Changing a nanobody at its interface with a DUF5817 protein

The starting design is a 124-residue nanobody modelled against a DUF5817 domain-containing protein from a Thermoplasmatota archaeon, with its three CDR loops spread over a helical surface and a neighbouring strand. Nothing here is measured; every structure and outcome is a computed prediction.

Target sequence: MKQHKKYAVIVCNTCKQPKITETKQKTTKCMRCGKTLQLSKTSFVYETNTLSEAQQVIGQINASKDDHLDEFKTFLKKSR

Starting design: QVQLQESGGGLVQAGGSLRLSCAASGRTSILLVMGWFRQAPGKEREFVATVGLINGRTVYADFVKGRFTLSRDNAKNMVYLQMNSLKPEDTAVYYCGASIIGTDPSNPARFAYWGQGTQVTVSS

In silico complex, binder last:
């Protein structure tokens, strides 16, 4: 049985903005576009028990701008 | 966008050691996990060891704990697999893999980038 991490980095299905969410939630809201995201239907880019790790990942994604998000989107289409 | 090049494979007697190297080049800033998988003829690709590039944390398959050590050189985008106490069942092609996803790092489906592989043969 896989241990649950406290935080996840996700990407909004609509506006493609990355955000941090607590994994105990069933939903979270994208503040950019307002869409409610169901965590059970959202792919996690990263998970960690440490908020600062999640913030580092967000910073790395934002620093690479569209490159990481484009690769992530392409990979998700290939994998499932 | 990312290229991986393995080296260090070869033929070694049972009980011997080998050190595998993997160099990542290209757009390596998008990578979150790097590591090693292996594949013997007629079998599926099997998880060996991975390291998180943000937190430095390593994960090992149960069969290799204590015998193999994964390390990295941050300055050169290199990961290394030190393999000690090698057994004939360790014979396989070893692949370096890299992932842009930091979840479930033992699952080869998470890995977008692969090297061409390096052969490790352990004679009895």
């Amino acid at each position: 049985m896989k241990q649950h991490k406290k935080y996840a980095v996700i990407v909004c299905n609509t506006c493609k903005q990355p955000k941090i969410t607590e994994t105990k939630q069933k939903t979270t809201k994208c503040m950019r576009c307002g869409k409610t995201l169901q965590l059970s239907k959202t792919s996690f880019v990263y998970e960690t028990n440490t908020l600062s790790e999640a913030q580092q990942v967000i910073g790395q994604i934002n620093a690479s701008k569209d490159d990481h998000l484009d690769e992530f989107k392409t990979f998700l289409k290939k994998s499932r | 966008q990312v290229q991986l090049q393995e080296s260090g494979g070869g033929l070694v007697q049972a009980g011997g050691s080998l050190r595998l190297s993997c160099a990542a080049s290209g757009r390596t800033s998008i990578l979150l996990v790097m590591g090693w998988f292996r594949q013997a003829p007629g079998k599926e690709r099997e998880f060996v060891a991975t390291v998180g590039l943000i937190n430095g944390r390593t994960v090992y398959a149960d069969f290799v704990k204590g015998r193999f050590t994964l390390s990295r050189d941050n300055a050169k985008n290199m990961v290394y697999l030190q393999m000690n106490s090698l057994k004939p069942e360790d014979t396989a092609v070893y692949y370096c893999g890299a992932s842009i996803i930091g979840t479930d790092p033992s699952n080869p489906a998470r890995f977008a980038y692969w090297g061409q592989g390096t052969q490790v043969t352990v004679s009895s």

Numbering runs sequentially along each chain, not by an antibody scheme, and residues belong to the binder unless marked as the target's. In CDR1, Arg27 forms a salt bridge with target Asp67, Ser29 makes a backbone hydrogen bond to target Gln60, and Ile30 rests on target His68 and Glu71. In CDR2, Ile54 meets target Gln56, and Asn55 hydrogen-bonds to target Glu53.

CDR3 spans both surfaces. Ile100 contacts target His68, Glu71 and Phe72, while Ile101 lies against target Val45, Phe72 and Phe75. Gly102 pairs backbone to backbone with target Val45, and Thr103 sits against target Phe44, Tyr46 and Glu47. Ala112 touches target Phe75, and Tyr113 hydrogen-bonds to target Glu71.

1. Is Thr103→Tyr/Tyr113→Lys beneficial, detrimental or neutral? It is predicted to be strongly detrimental. Thr103 fits against the target strand and Tyr113 bonds to target Glu71, but the mutant cannot be placed reliably, so its contacts are unknown. A large ring may crowd the strand, or lysine may be a poor substitute at 113 despite its complementary charge. The starting design stays.

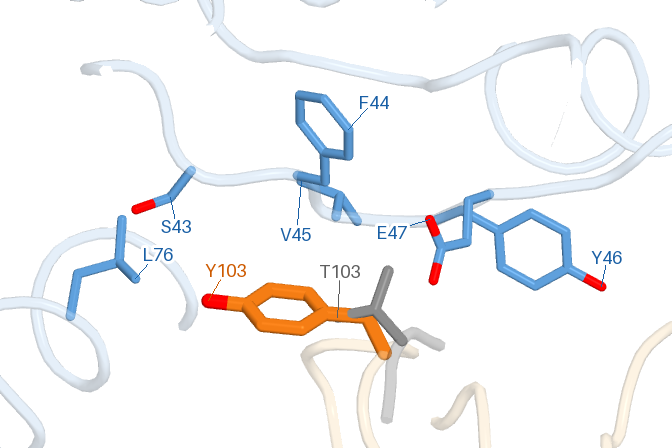
Thr103→Tyr beside target Phe44, Tyr46 and Glu47, with the old side chain gray, the new one orange and target residues blue. Throughout, dashed lines are the polar contacts of just the one model drawn; the text goes by what most predictions agree on, which may be fewer bonds.

2. Would you expect Ala109→Glu to help the binder engage the target? No, predicted engagement is about the same. Alanine and glutamate alike only graze target Phe75 from this CDR3 position. Nearby, Arg110 gains contact with that ring as Ala112 loses it, while Ile54 picks up target Glu53 and Ile30 leaves target Glu71. These shifts may cancel, and the change is not kept.

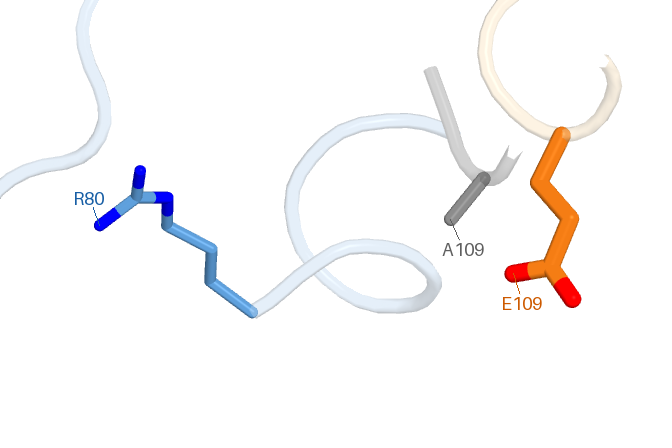
Ala109→Glu, shown with target Arg80.

3. Relative to the best design so far, would Ser29→Thr/Thr103→Asn raise or lower binding? Lower it, by prediction. No dependable model shows what becomes of the backbone bond from 29 to target Gln60 or the strand packing at 103. The more polar asparagine may suit target Phe44 and Tyr46 less well, but either change could be responsible. Neither is kept.

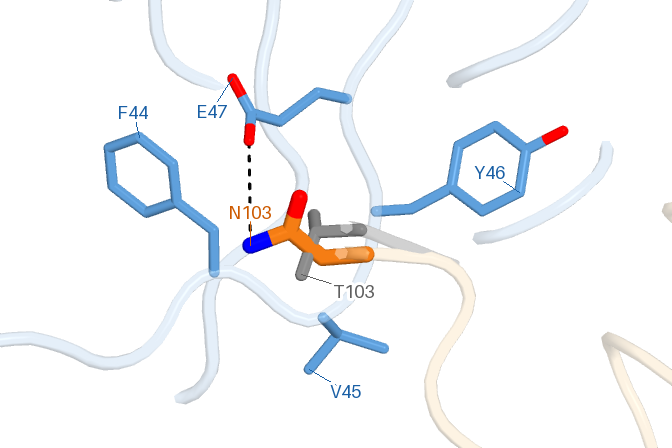
Thr103→Asn beside target Phe44, Val45, Tyr46 and Glu47.

4. Does Thr103→Met count as beneficial, detrimental or neutral? Beneficial, as computed. Methionine lies against the same target residues as threonine, Phe44, Tyr46 and Glu47, while Ile101 loses its contact with target Val45. A flexible nonpolar chain may fit the aromatic rings more closely, though the contacts alone do not explain the gain. This mutant becomes the best design so far.

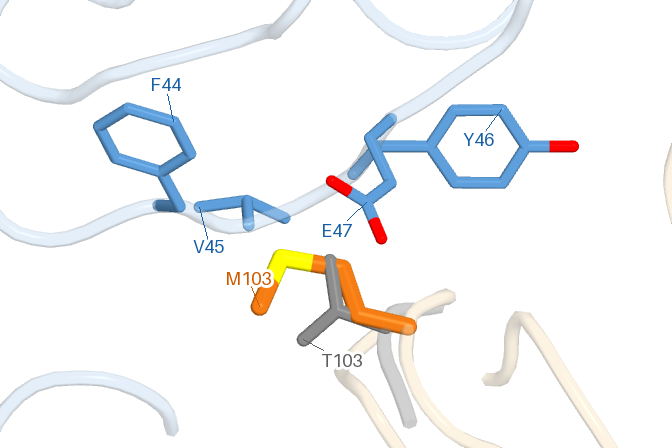
Thr103→Met beside target Phe44, Val45, Tyr46 and Glu47.

5. Should Ser29→Tyr/Gly52→Arg help the binder engage the target? Yes, it is predicted to help greatly. Ser29 only brushes target Gln60 in the preceding model, whereas Tyr29 makes a backbone hydrogen bond to it, lies along target Ser64 and Asp67, and hydrogen-bonds to that aspartate. In CDR2, Arg52 reaches target Tyr46, where glycine has no lasting contact. Elsewhere, Arg27 gains a salt bridge to target Glu71 and Leu32 meets target Val57, although Ile54 and Asn55 lose some packing and Arg57 comes near the like charge of target Lys5. Both longer side chains plausibly fill unused space, but their contributions cannot be separated. Both are carried forward.

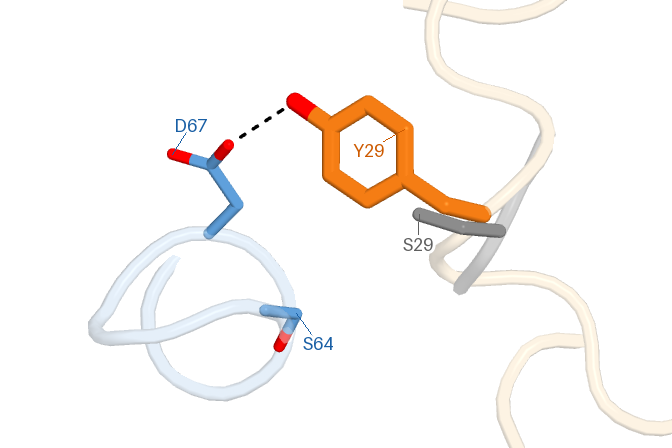
Ser29→Tyr beside target Ser64 and Asp67.

6. Would Leu32→Phe/Arg57→Ser/Ile101→Thr/Met103→Thr raise or lower binding? The prediction is that it raises it. In CDR1, Leu32 touches target Tyr46 and Val57; Phe32 keeps these and adds target Val45, Gln60, Ile61 and His68, spanning strand and helices. Ser57 in CDR2 gives up both a salt bridge to target Glu53 and an unfavorable approach to target Lys5, and Arg52 inherits both. Thr101 keeps target Phe72 and Phe75 and Thr103 keeps most of the strand, but each loses target Val45. The ring's broader packing is an attractive explanation, though it is not tested alone. All four changes are carried forward.

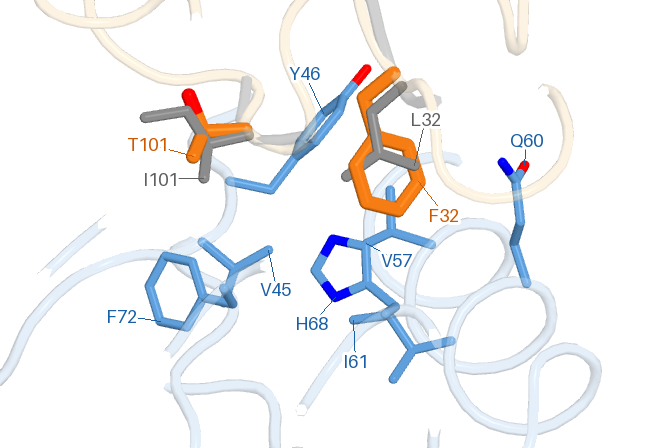
Leu32→Phe and Ile101→Thr among target Val45, Tyr46, Val57, Ile61, His68 and Phe72.

7. Is Ile30→Val/Arg52→Thr/Ile54→Leu/Phe111→Ile beneficial, detrimental or neutral? Highly detrimental, by prediction. Beforehand, Arg52 hydrogen-bonds to target Tyr46 and the backbone of target Glu47, and pairs with target Glu53. Ile30 and Ile54 lean on the helical surface, and Phe111 skims target Phe75. The mutant has no trustworthy placement. Threonine lacks arginine's reach and charge, which may matter, but the other changes could contribute too. None is kept.

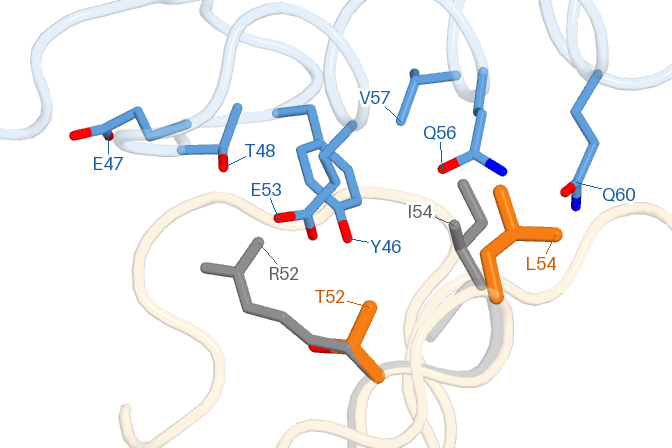
Ile54→Leu and Arg52→Thr near target Tyr46, Glu47, Glu53, Gln56 and Val57.

8. Would you expect Arg52→Lys to improve engagement? No, modelled engagement seems unaffected. Lysine keeps the packing against target Tyr46, the bond to the backbone of target Glu47 and the salt bridge with target Glu53. It loses the hydrogen bond to the tyrosine but also avoids target Lys5. Either long, positive side chain appears to serve, and Arg52 stays.

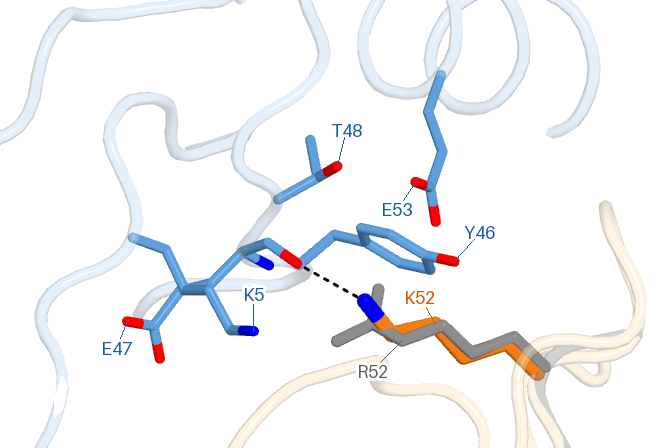
Arg52→Lys among target Lys5, Tyr46, Glu47 and Glu53.

9. Compared with the best design so far, would Ala109→Met raise or lower binding? Neither; binding is expected to stay about level. Alanine lightly brushes target Phe75 and Ser79, and methionine brushes only the former. The position seems too peripheral for extra nonpolar surface to find a partner, and Ala109 stays.

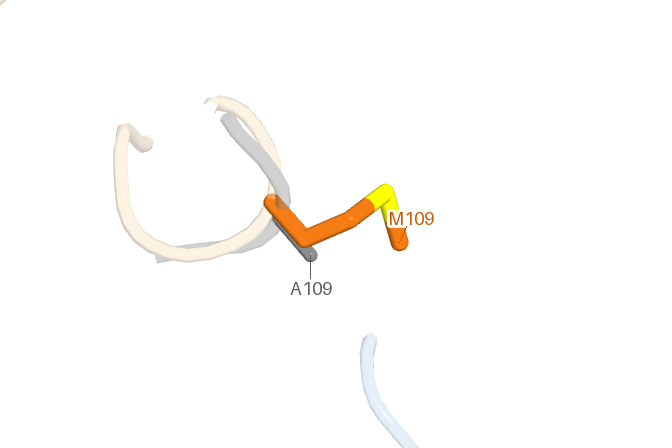
Ala109→Met, with no target residue near enough to draw.

10. Which describes Tyr113→Phe: beneficial, detrimental or neutral? Detrimental, with a large predicted loss. Tyr113 hydrogen-bonds to target Glu71, and phenylalanine keeps the ring while removing only the hydroxyl. No reliable arrangement emerges for the mutant, but so small a difference suggests that the bond from hydroxyl to carboxylate is important. Tyr113 stays.

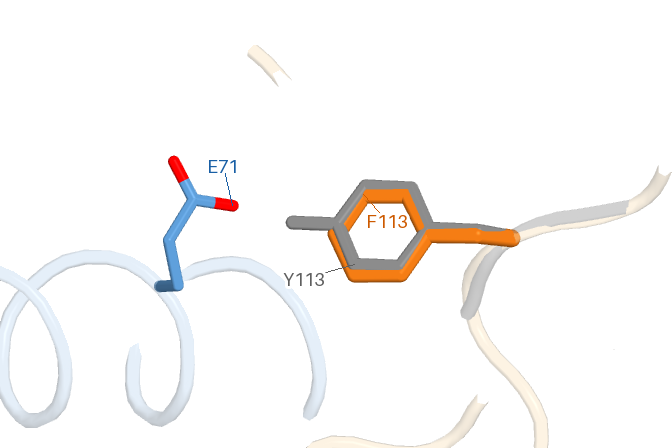
Tyr113→Phe beside target Glu71.

11. Would Arg27→Asn/Thr101→Phe/Thr103→Ile/Tyr113→Lys help the binder engage? No, it is predicted to hinder engagement severely. The changes remove the charge that pairs with target Asp67 and the hydroxyl that bonds to target Glu71, and enlarge both threonines facing the target's aromatic rings. The new contacts are uncertain. Losing Tyr113 could be enough, given mutant 10, so this says little about the other changes. None is kept.

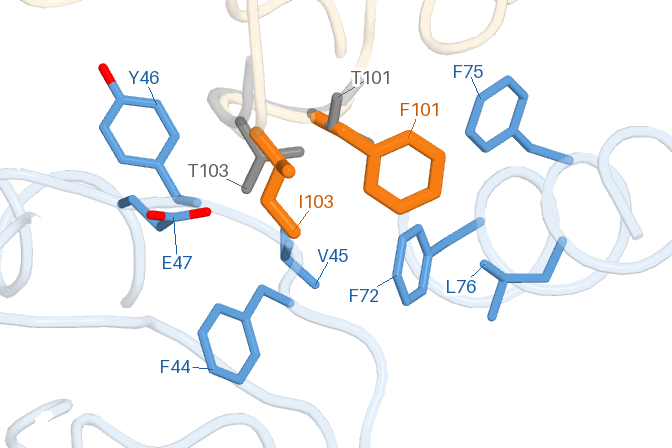
Thr103→Ile and Thr101→Phe near target Phe44, Tyr46, Phe72 and Phe75.

12. Would you expect Ile30→Tyr to raise or lower binding? Lower it sharply, according to the prediction. Ile30 rests on target Asp67, His68 and Glu71. Tyrosine trades target Glu71 for Ser64 and hydrogen-bonds to target Asp67. Meanwhile, Tyr29 loses its bond and packing with that aspartate, and Leu31 loses its backbone bond to target Gln60. The adjacent tyrosines appear to compete for one site, so a new bond comes at the expense of existing ones. Ile30 stays.

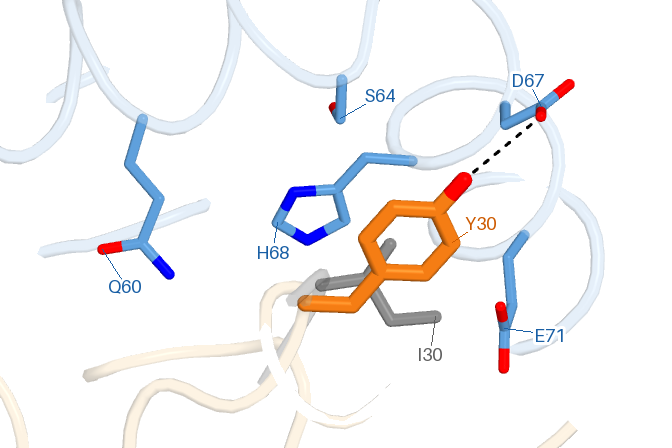
Ile30→Tyr among target Gln60, Ser64, Asp67, His68 and Glu71.

13. Is Thr103→Gly beneficial, detrimental or neutral? It is computed to be very detrimental. Glycine has no side chain to lay against target Phe44, Tyr46 and Glu47, and the mutant finds no convincing position on the target. Lost packing is a likely cause, and added flexibility may also loosen the backbone pairing of neighbouring Gly102. Thr103 stays.

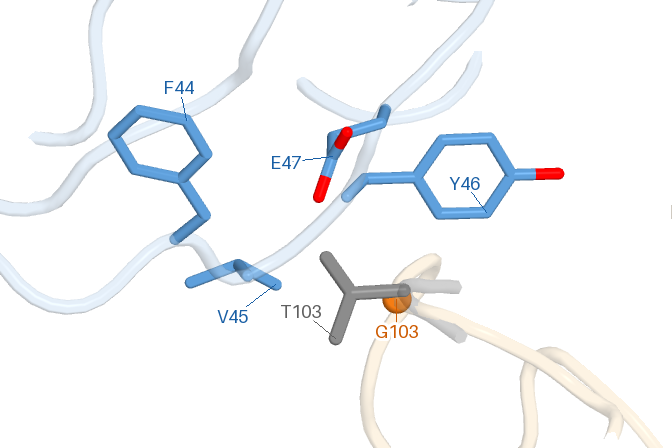
Thr103→Gly beside target Phe44, Val45, Tyr46 and Glu47.

14. Should Ala109→Gly help the binder engage the target? No, predicted engagement hardly moves. The faint contact with target Phe75 persists and the one with target Ser79 disappears. As with glutamate and methionine here, the side chain seems to contribute little. The change is not kept.

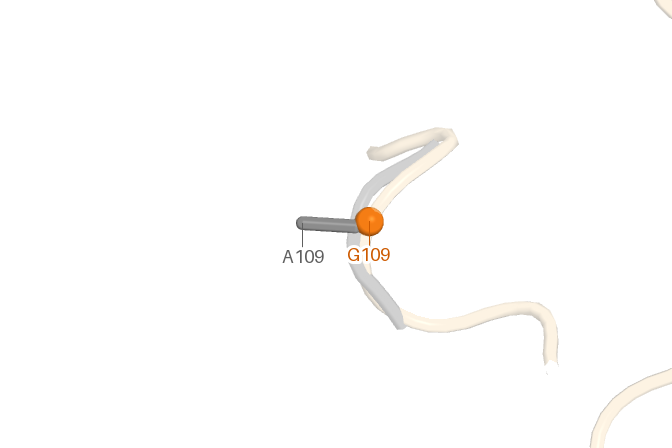
Ala109→Gly, with no target residue within drawing range.

15. Against the best design so far, would Tyr29→Ser/Leu31→Ile/Phe32→Leu/Ala109→Asp raise or lower binding? It is expected to lower it. Positions 29 and 31 keep their backbone bonds to target Gln60, but Ser29 loses target Ser64 and Asp67, and Leu32 retains only target Tyr46 and Val57. Asp109 remains marginal. Ile30 gains a backbone bond to target His68, while Ile54 leaves target Val57. Removing the two rings probably explains the decline, although neither change is isolated. None is kept.

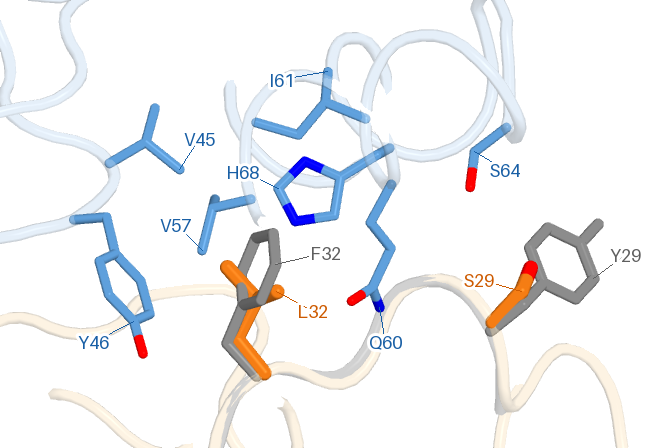
Phe32→Leu and Tyr29→Ser among target Tyr46, Val57, Gln60, Ser64 and His68.

16. Would you call Thr103→Val beneficial, detrimental or neutral? Neutral, as modelled. Valine has nearly threonine's shape and keeps its contacts with target Phe44, Tyr46 and Glu47, though Thr101 slips off target Phe75. Together with the methionine and glycine results, this suggests that packing matters more than a hydroxyl here. Thr103 stays.

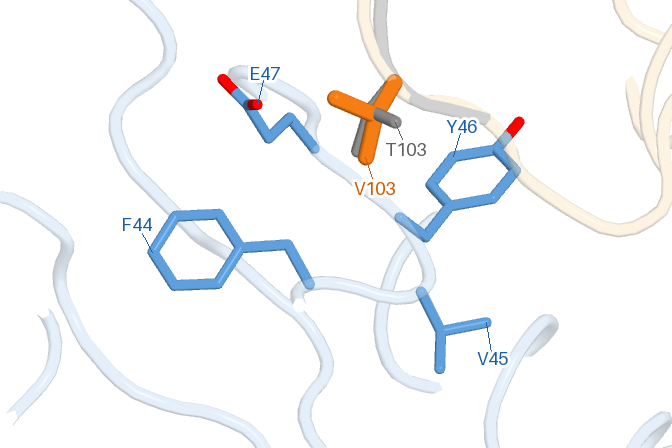
Thr103→Val beside target Phe44, Val45, Tyr46 and Glu47.

17. Would you expect Phe32→Leu/Arg52→His to aid engagement? No, the prediction is a large setback. Both original residues touch target Tyr46, and the mutant's placement is too uncertain to read. Leucine covers less surface in the earlier models, while histidine, shorter than arginine and mostly uncharged, is unlikely to sustain the salt bridge to target Glu53. The losses may compound, and neither change is kept.

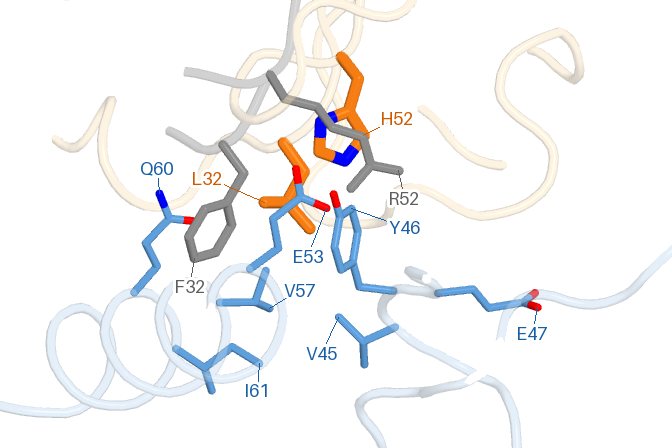
Phe32→Leu and Arg52→His near target Tyr46, Glu47, Glu53 and Val57.

18. Would Arg27→Lys/Thr103→His raise or lower binding? Lower it greatly, as computed. Without a dependable model, the fate of the salt bridge to target Asp67 and of the strand packing is unknown. Lysine preserves the charge at 27, which casts suspicion on histidine's rigid, polar ring at 103, but arginine's geometry could also matter. Neither change is kept.

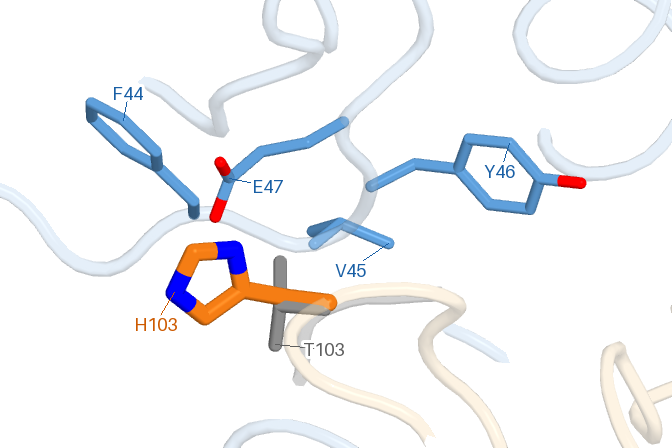
Thr103→His beside target Phe44, Val45, Tyr46 and Glu47.

19. Is Ile30→Glu/Ile100→Val beneficial, detrimental or neutral? It is predicted to be detrimental. Glu30 keeps isoleucine's packing partners and adds a backbone bond to target His68, but brings a negative charge close to target Asp67 and Glu71. Val100 keeps its backbone bond to target His68 and its contact with target Glu71, while exchanging target Phe72 for Phe75. Repulsion is a plausible cause, possibly joined by the altered packing. Neither change is kept.

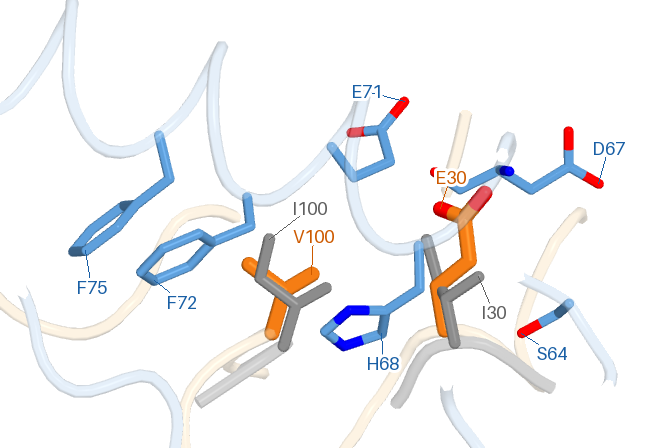
Ile30→Glu and Ile100→Val among target Asp67, His68, Glu71, Phe72 and Phe75.

The best design overall is mutant 6, which differs from the start by Ser29→Tyr/Leu32→Phe/Gly52→Arg/Arg57→Ser/Ile101→Thr. Its interface is modelled with confidence, and its predicted binding is far better than the starting design's.

Final design: QVQLQESGGGLVQAGGSLRLSCAASGRTYILFVMGWFRQAPGKEREFVATVRLINGSTVYADFVKGRFTLSRDNAKNMVYLQMNSLKPEDTAVYYCGASITGTDPSNPARFAYWGQGTQVTVSS

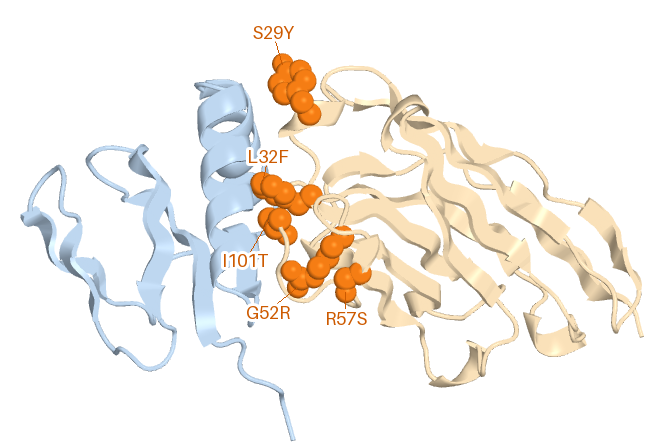
The whole final complex, with the target pale blue, the binder pale orange and side chains that differ from the start as orange spheres.

The predictions favor a binder that holds the target's strand and helices together. In CDR1, they favor Tyr29 along target Ser64 and Asp67 and Phe32 between strand and helices, although both arrive alongside other changes, with a nonpolar isoleucine at 30. In CDR2, they favor arginine or lysine at 52, reaching target Tyr46, Glu47 and Glu53. In CDR3, positions 100 and 101 cover target Phe72 and Gly102 pairs with the strand. Position 103 needs a side chain that packs, such as threonine, valine or methionine, and 113 needs its tyrosine hydroxyl facing target Glu71. Position 109 tolerates variety but offers no gain.

The clearest things to avoid are glycine at 103, phenylalanine at 113 and tyrosine at 30. Combined changes also argue, less firmly, against a negative charge at 30, smaller residues at 29 and 32, a short uncharged residue at 52, and asparagine or an aromatic ring at 103.